The target is FbpC, the Fe(3+) import ATP-binding protein from Thiomonas: MTALRIRGLQADYGGQPVLRDIQFDLEPGDYACLLGRSGSGKSTLLAAVAGFVHPHAGQIAIDGETVCDPTQSIDRPPHQRGLGMVFQDANLWPHLDVMDNILFPLRARKLPADHRWAEELLDRVGLAGYGRRKPATLSGGQRQRVAICRALVAKPSLVLLDEPLSAVDGPTREELQSYLQTLFGETRTTALHVTHDPSEAFALGRHVAVLEQGRIVQWSTPATVYREPSSEVVAGLTGSFRSVPVNVDFLEQNDLARFTFDGRAWQAPAHSSLRTGPARLLLRPEAVRIHAQAGAWRVHKRRFEAGLFHVEVEHPNGDRIQGTSPHDLSQDAVSIDLVSEHCWLLPADNHPA

The starting design is an 87-residue minibinder: GDEELKEKIIEYIEELIEKYEDKVEDEAVYFLYQLLEFAKNHPDLAARIQLFFLKSVVELLKEIPEEEMEEVEERVEELEEEVEELQ

Computed backbone of the complex, before any changes:
């Protein structure tokens, strides 16, 4: 049974496509993050699942029940979709105390006020005993934790989170990420979490969907999206990288390919569409180890961050790559090694249609 | 322009919710406010999408008196015509 199923979803306005055949599933208890740039269609997709906009084609089912299907004239209103929602701004009602804010969805559904469950939710987000406080006495991060409790109190089939961490500062954001991870894991609540921040998506998502120009261009685990991006576009959305041209000499049977780089033979994982011949070698900083030993590469830039020197190096042929070193590199010329399992090979012409 | 039209649509959504929240079920009120907050947090969305938000608000208000609903529907048609003129 699927907690959220989307098939062939299309939405446009005035003939201008916004969603272009969206298709994916969430299993019950899954936490999926939808990552993309402004204008990618993230907000429209979330709005379509919520019932705030009406796609012209496709199907949405929540907890096995179809809530949207234009071909059958099915369009269930938002309050009948079994949803919880968390927004960028907590939007607590200022005249209600914390407990009354959290319990409101139960009252709205004419269900018994479950004070014990609400207290348990508060305890799980580090706000035990806060029930009598007014929202004005809380920090922004505390207000957001209350909003998360409110979204969960009615035990919804699916929680939609719309940039839930974007309004909080860095230390508070990390704390809130931890509370989300624990709370959704322990309640086994299904979530669709929209964000533009790849670190957030990778910290929270069991799955990450990358949305670009109204299409899901990759759907996988965080590690796979990061290490095996479907394109350089996805690579750029998910972290620092460099790509350099190489020639693939041989294709192995286990999705590995052999290539020559820096005058040496290497082997790396490769996209399934790769053929022998021209390719792009995709390098994240952790795939490149830089050594103080004299070599062909010249240090172009360096900075110290988080206990490591982050270094950009340039080859006489014009290639520029990034790596790390535990040591300050005082030399102009350095050597490099690739960490083959952290490299990725893409076709030379890897542009989606 | 498009920015003025977006603001006009969002302001009307807010007006409708404030005017009619006492006349619909509490569950609908909860989701009306969630929809308003979504619309306010996404001013980058095109006026046509904001118009869809307004239409969703109207669907949740179906139980108001017929005379008042006719006025709302006329206003929505006016805004829809303005959105079409931007094409």
């Amino acid at each position: 049974m699927t907690a959220l199923r989307i098939r062939g979803l299309q939405a446009d306005y005035g003939g201008q496509p916004v969603l272009r055949d969206i298709q994916f599933d969430l299993e019950p208890g899954d936490y999926a993050c939808l990552l993309g740039r402004s204008g990618s269609g993230k907000s429209t997709l979330l709005a379509a699942v919520a019932g705030f906009v009406h796609p012209h084609a496709g199907q949405i089912a929540i907890d096995g029940e179809t809530v949207c299907d234009p071909t059958q004239s099915i369009d269930r209103p938002p309050h009948q979709r079994g949803l919880g929602m968390v927004f960028q701004d907590a939007n607590l009602w200022p005249h209600l105390d914390v407990m009354d804010n959290i319990l409101f969805p139960l009252r709205a559904r004419k269900l018994p006020a479950d004070h014990r469950w609400a207290e348990e939710l508060l305890d799980r987000v580090g706000l035990a005993g806060y029930g009598r406080r007014k929202p004005a006495t809380l920090s922004g991060g505390q207000r957001q934790r209350v909003a998360i409790c409110r979204a969960l109190v009615a035990k919804p089939s699916l929680v939609l989170l719309d940039e839930p961490l974007s309004a909080v500062d860095g230390p508070t954001r990390e704390e809130l990420q931890s509370y989300l991870q624990t709370l959704f894991g322990e309640t086994r609540t299904t979530a669709l979490h929209v964000t533009h921040d790849p670190s957030e998506a990778f910290a929270l998502g069991r799955h990450v969907a990358v949305l670009e120009q109204g299409r899901i261009v990759q759907w996988s685990t965080p590690a796979t999206v990061y290490r095996e991006p479907s394109s350089e576009v996805v690579a750029g959305l998910t972290g620092s990288f460099r790509s350099v041209p190489v020639n693939v000499d041989f294709l192995e049977q286990n999705d590995l390919a052999r290539f020559t780089f820096d005058g040496r033979a290497w082997q790396a994982p490769a996209h399934s569409s790769l053929r022998t011949g021209p390719a792009r070698l995709l390098l994240r900083p952790e795939a490149v180890r830089i050594h103080a030993q004299a070599g062909a590469w010249r240090v172009h830039k360096r900075r110290f961050e988080a206990g490591l020197f982050h270094v950009e190096v340039e080859h006489p042929n014009g290639d520029r790559i990034q790596g790390t070193s535990p040591h300050d590199l005082s030399q102009d010329a350095v050597s490099i090694d690739l960490v083959s399992e952290h490299c990725w090979l893409l076709p030379a012409d890897n542009h989606p249609a | 322009g498009d920015e003025e039209l977006k603001e006009k649509i969002i302001e009307y959504i807010e007006e409708l919710i404030e005017k009619y929240e006492d006349k619909v079920e509490d569950e609908a009120v909860y989701f009306l406010y969630q929809l308003l907050e979504f619309a306010k947090n996404h001013p980058d969305l095109a006026a046509r999408i904001q118009l869809f938000f307004l239409k969703s608000v109207v669907e949740l208000l179906k139980e108001i008196p017929e005379e008042e609903m006719e006025e709302v529907e006329e206003r929505v048609e006016e805004l829809e015509e303005e959105v079409e003129e931007l094409q």

The site centres on a hydrophobic surface formed by target Phe52, Val53, Met85 and Phe87, with Tyr13, His54, His79 and Asn91 around it. The binder meets it mainly with helices 2 and 3. All structures and outcomes here are computed, and none comes from an assay.

## Round 1

Problem: What follows from the binder substitutions Gln34Val, in helix 2, and Arg48Met, in helix 3?

Solution: Predicted binding is about the same, so the starting design remains the current lead. Val34 keeps glutamine's contacts with target Met85 and Phe87 and adds Phe52. Met48 retains target Tyr13 but loses Gly14, and salt bridges rearrange elsewhere. Gains and losses may cancel.

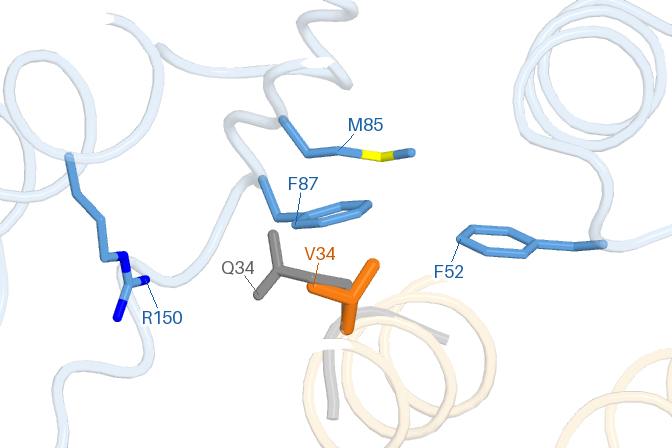
Gln34Val beside target Phe52, Met85 and Phe87, with the old side chain gray, the new one orange and target residues blue. The close-ups each come from a single predicted structure, whose polar contacts are dashed; the discussion ignores those that don't recur across predictions.

## Round 2

Problem: How does Phe52Asp, in binder helix 3, fare?

Solution: The modelled interface improves greatly, and this becomes the current lead. The phenylalanine only rested against target Val53. Aspartate keeps that contact and hydrogen bonds to target Tyr13 and the His54 backbone. A polar side chain seems to suit these neighbours better than a ring that offers them no hydrogen-bonding partner.

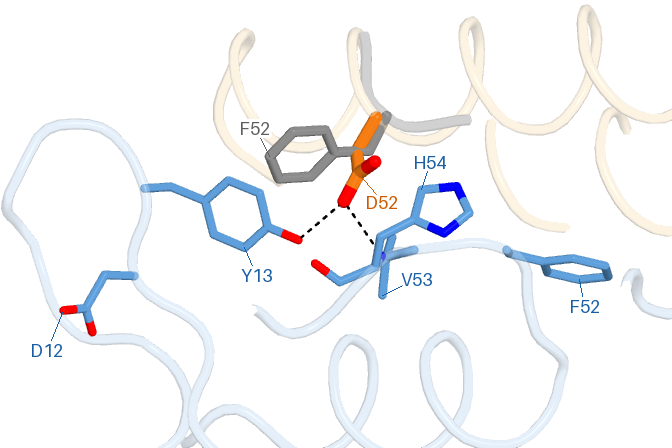
Binder Phe52Asp near target Tyr13, Val53 and His54.

## Round 3

Problem: What do Phe31Trp and Glu37Thr do together in helix 2?

Solution: The design is predicted to bind more tightly, and both are carried forward. Trp31 covers target Pro78, His79 and Met85, as phenylalanine did, and extends to Phe52 and Leu83. Thr37 stays against target Phe87 and Asn91, hydrogen bonds to the latter, and removes a negative charge near target Asp89. Fuller packing, less repulsion or both could be responsible.

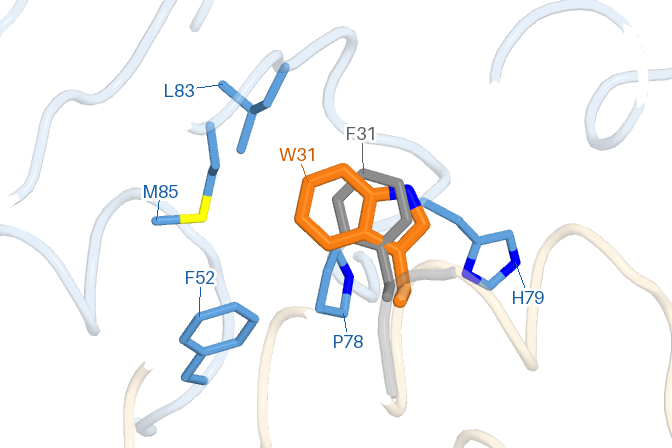
Phe31Trp among target Phe52, Pro78, His79, Leu83 and Met85.

## Round 4

Problem: How does the current lead respond to Glu27Ala, in helix 2, with Asp52Gln?

Solution: The modelled interface holds steady, and neither is kept. Ala27 gives up packing against target Ala108 and Arg109 but makes a backbone hydrogen bond with Ala108. Gln52 still touches target Tyr13 and Val53, without aspartate's hydrogen bonds. Those bonds may be dispensable, or new ones elsewhere may compensate.

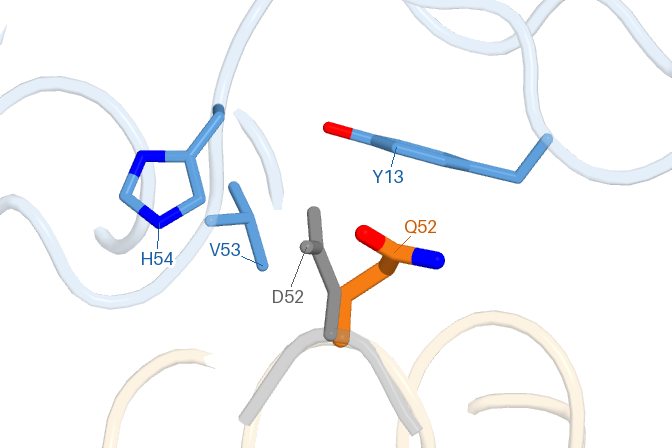
Asp52Gln beside target Tyr13, Val53 and His54.

## Round 5

Problem: Does Leu35Ile, in helix 2, make a difference?

Solution: Predicted binding hardly moves, and leucine stays. Both isomers lie against target Phe52, which apparently accepts either shape.

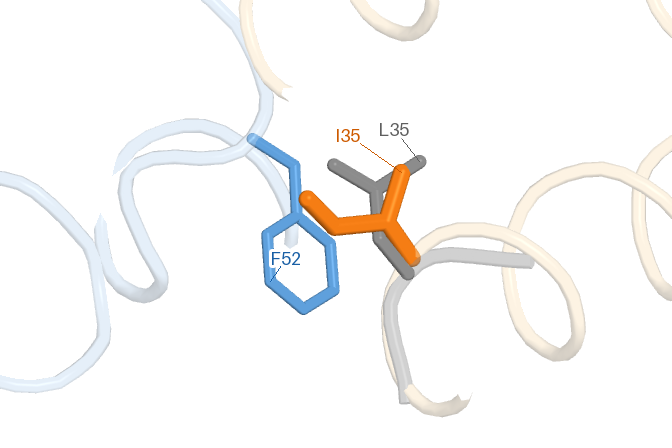
Leu35Ile next to target Phe52.

## Round 6

Problem: What comes of pairing Gln34Arg with Arg48Ile?

Solution: The variant is predicted to bind about as well as the current lead, which stands. Arg34 keeps glutamine's contact with target Phe87, though it brings a positive charge near target Arg150. Ile48 touches target Tyr13 as arginine did, suggesting that this contact needs no charge.

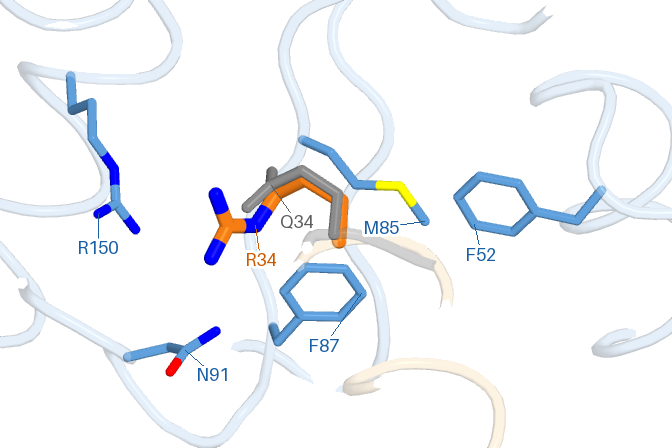
Gln34Arg with target Phe87, Asn91 and Arg150.

## Round 7

Problem: What does adding a hydroxyl through Phe38Tyr do in helix 2?

Solution: The modelled interface is neither better nor worse, so Phe38 remains. Tyrosine preserves the contacts with target Ser43, Ala47, Phe52, Phe87 and Asp162, adds Leu46 and Met85, and hydrogen bonds to the Ser43 backbone. The contacts do not explain why these additions bring no gain.

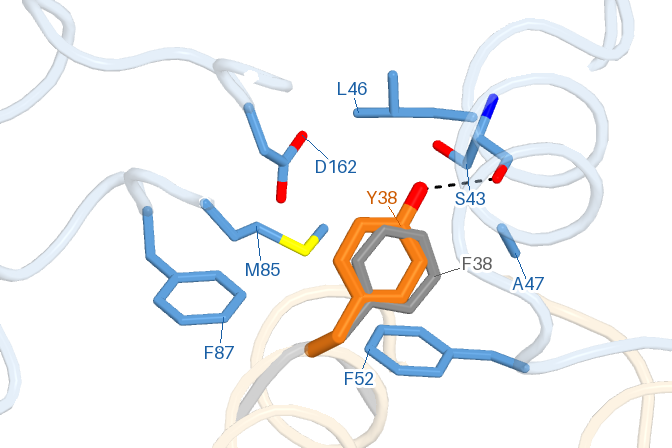
Phe38Tyr among target Ser43, Leu46, Ala47, Phe87 and Asp162.

## Round 8

Problem: What happens when Tyr33Val and Phe38Met replace two rings in helix 2?

Solution: Predicted affinity is essentially unchanged, and neither substitution is adopted. Tyr33 only grazed target Asn91 and Trp93, and valine makes no lasting contact. Met38 loses target Asp162 but keeps Ser43, Ala47, Phe52 and Phe87 and adds Leu46. A long, flexible hydrophobic chain can apparently stand in for the ring.

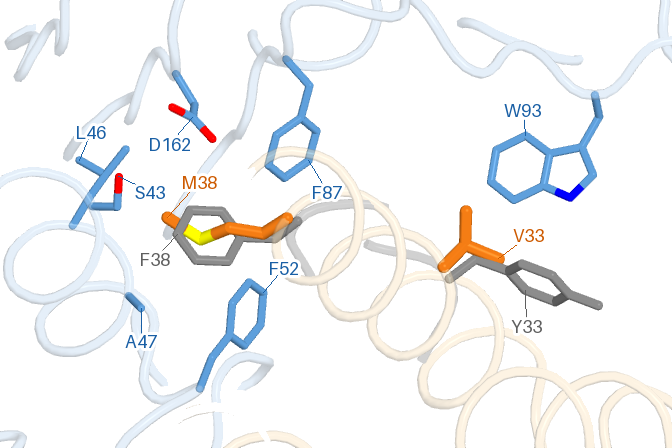
Phe38Met and Tyr33Val with target Ser43, Phe52, Phe87 and Trp93.

## Round 9

Problem: How do Leu35Glu and, in helix 3, Phe53Pro affect the design?

Solution: It is predicted to bind far more weakly, and both are discarded. Glu35 puts a charge against target Phe52, where leucine offered hydrocarbon. Pro53 loses phenylalanine's packing with target Phe52 and Val53, and proline lacks the backbone NH that helical hydrogen bonding needs. Charge burial and helix distortion are both plausible causes, which this round cannot separate.

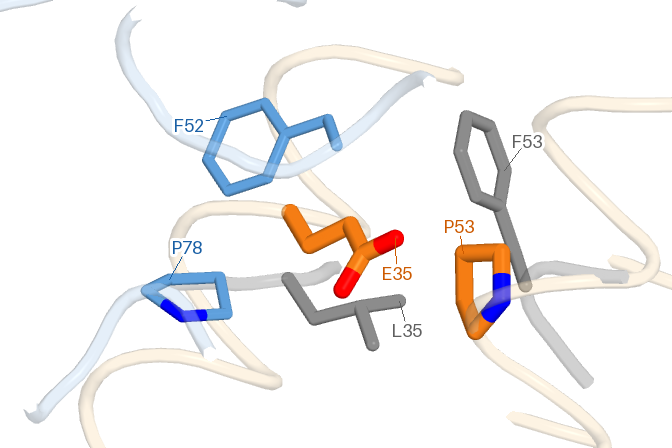
Phe53Pro and Leu35Glu near target Phe52 and Pro78, with the old binder laid onto the new pose.

## Round 10

Problem: What is the effect of Leu35Met with Phe38Ile?

Solution: The modelled interface deteriorates sharply, leaving the current lead in place. Met35 still meets target Phe52. Ile38 keeps target Phe52 and Phe87 but loses Ser43, Ala47 and Asp162. Phenylalanine, tyrosine and methionine at binder position 38 all reach Ser43 and Ala47, so isoleucine may be too short, although Met35 could share the blame.

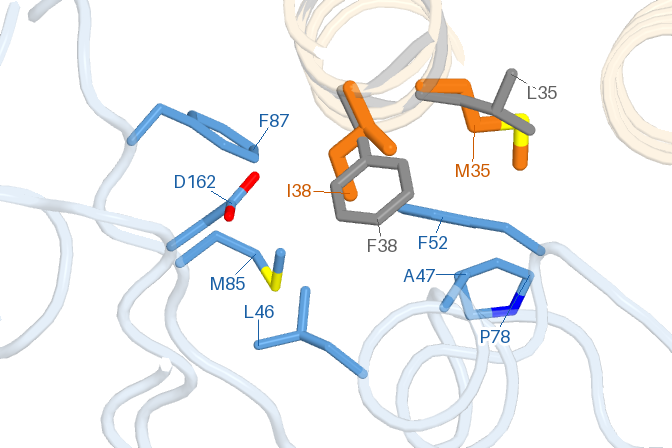
Phe38Ile and Leu35Met with target Ala47, Phe52, Phe87 and Asp162.

## Round 11

Problem: How do Gln34Asn and Phe53Ile fare together?

Solution: This design is predicted to bind better and becomes the current lead. The shorter Asn34 keeps the contact with target Phe87. Ile53 only brushes target Phe52 and Val53, where phenylalanine packed, and binder Thr37 loses its packing against target Asn91. These contacts do not account for the gain, and neither substitution can be credited alone.

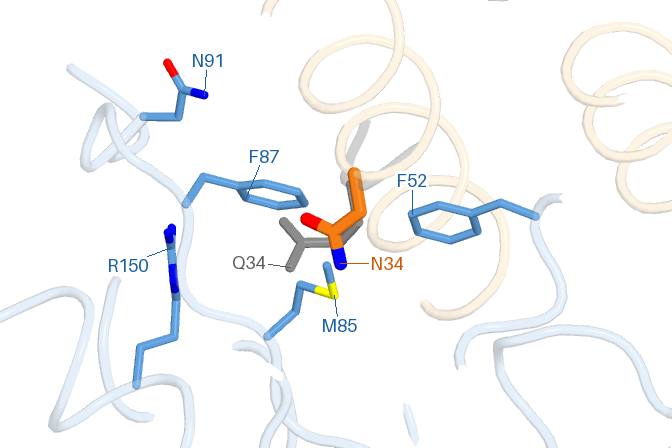
Gln34Asn near target Met85, Phe87 and Asn91.

## Round 12

Problem: What results from Leu35Tyr with Asp52Ile?

Solution: Predicted binding is much worse, and the pair is dropped. Tyr35 keeps target Phe52 and adds Pro78. Ile52 touches target Tyr13 and Val53 but loses His54 and aspartate's hydrogen bonds. A preference for polarity at binder position 52 would fit all four residues tried there, but the bulk of Tyr35 may also matter.

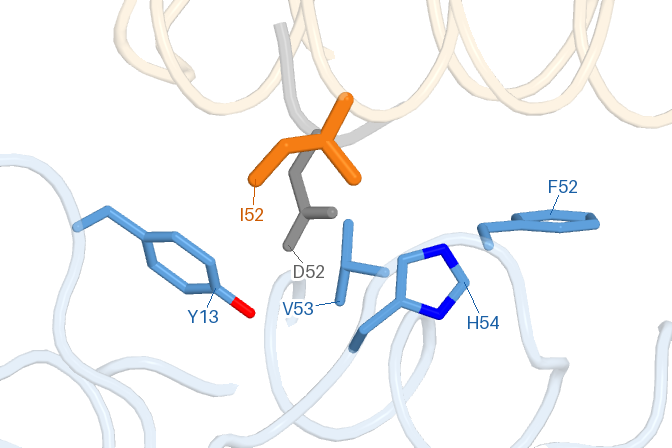
Asp52Ile beside target Tyr13, Val53 and His54.

## Round 13

Problem: What does the charge reversal Glu27Arg do?

Solution: The modelled interface stays level, and Glu27 is retained. Arginine keeps target His79 and Ala108 while losing Arg109. Together with the alanine in round 4, this suggests that the position does not need a negative charge.

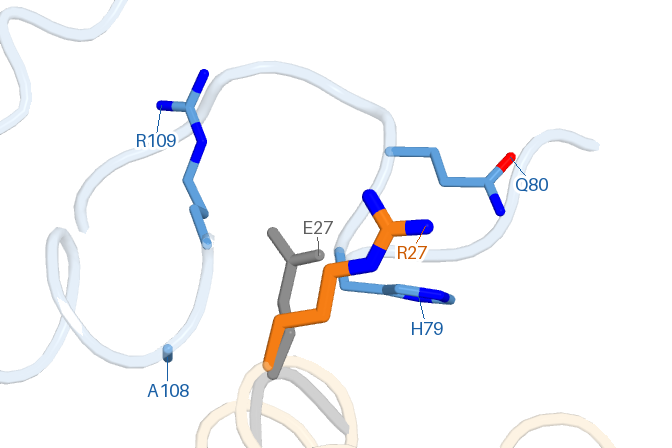
Glu27Arg near target His79, Ala108 and Arg109.

## Round 14

Problem: How does Ile53Leu compare with the current lead?

Solution: It is predicted to bind about equally well, so Ile53 stays. Leucine settles against target Phe52 and Val53, which isoleucine only skims. Closer packing here seems to count for little.

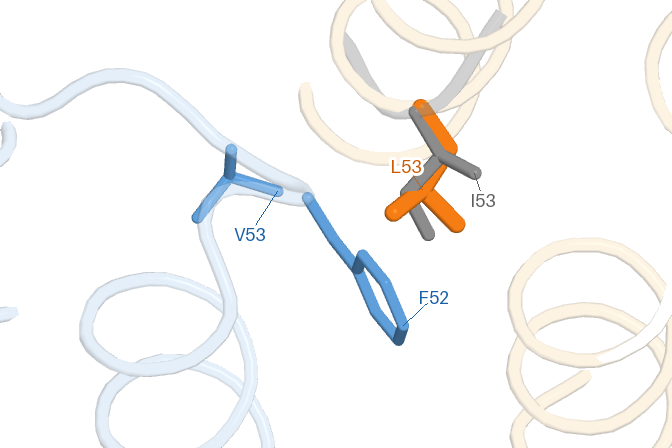
Ile53Leu next to target Phe52 and Val53.

## The resulting design

The best design overall comes from round 11: GDEELKEKIIEYIEELIEKYEDKVEDEAVYWLYNLLTFAKNHPDLAARIQLDILKSVVELLKEIPEEEMEEVEERVEELEEEVEELQ

It carries Phe31Trp, Gln34Asn, Glu37Thr, Phe52Asp and Phe53Ile. Its interface is modelled with confidence, and it is predicted to bind far better than the starting design.

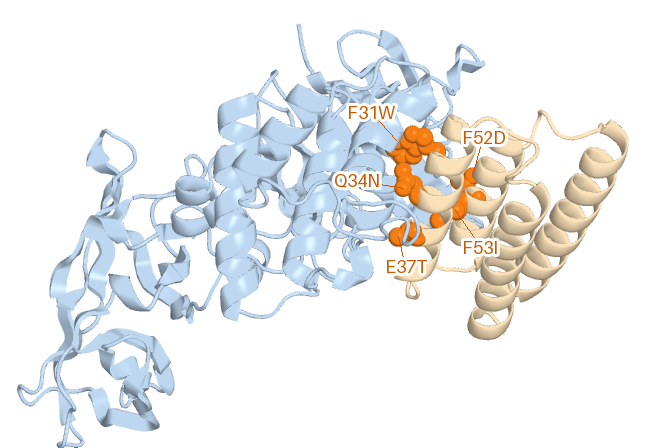
The final complex, with the target pale blue, the binder pale orange and side chains that differ from the start as orange spheres.

The predictions favor a hydrophobic face on binder helix 2 around target Phe52: tryptophan at 31, leucine or isoleucine at 35, and phenylalanine, tyrosine or methionine at 38 to reach target Ser43 and Ala47. Beside target Phe87 they favor small, neutral polar residues, Asn34 and Thr37, although these, like Trp31, arrive only in paired substitutions. On helix 3, the clearest preference is for a polar residue at binder position 52, such as aspartate facing target Tyr13 and His54. Binder positions 27, 33 and 48 appear tolerant, and 53 accepts isoleucine or leucine.

The predictions argue against a hydrophobic residue at binder position 52. On the less certain evidence of paired substitutions, they also disfavor proline at 53, isoleucine at 38, and glutamate, methionine or tyrosine at 35.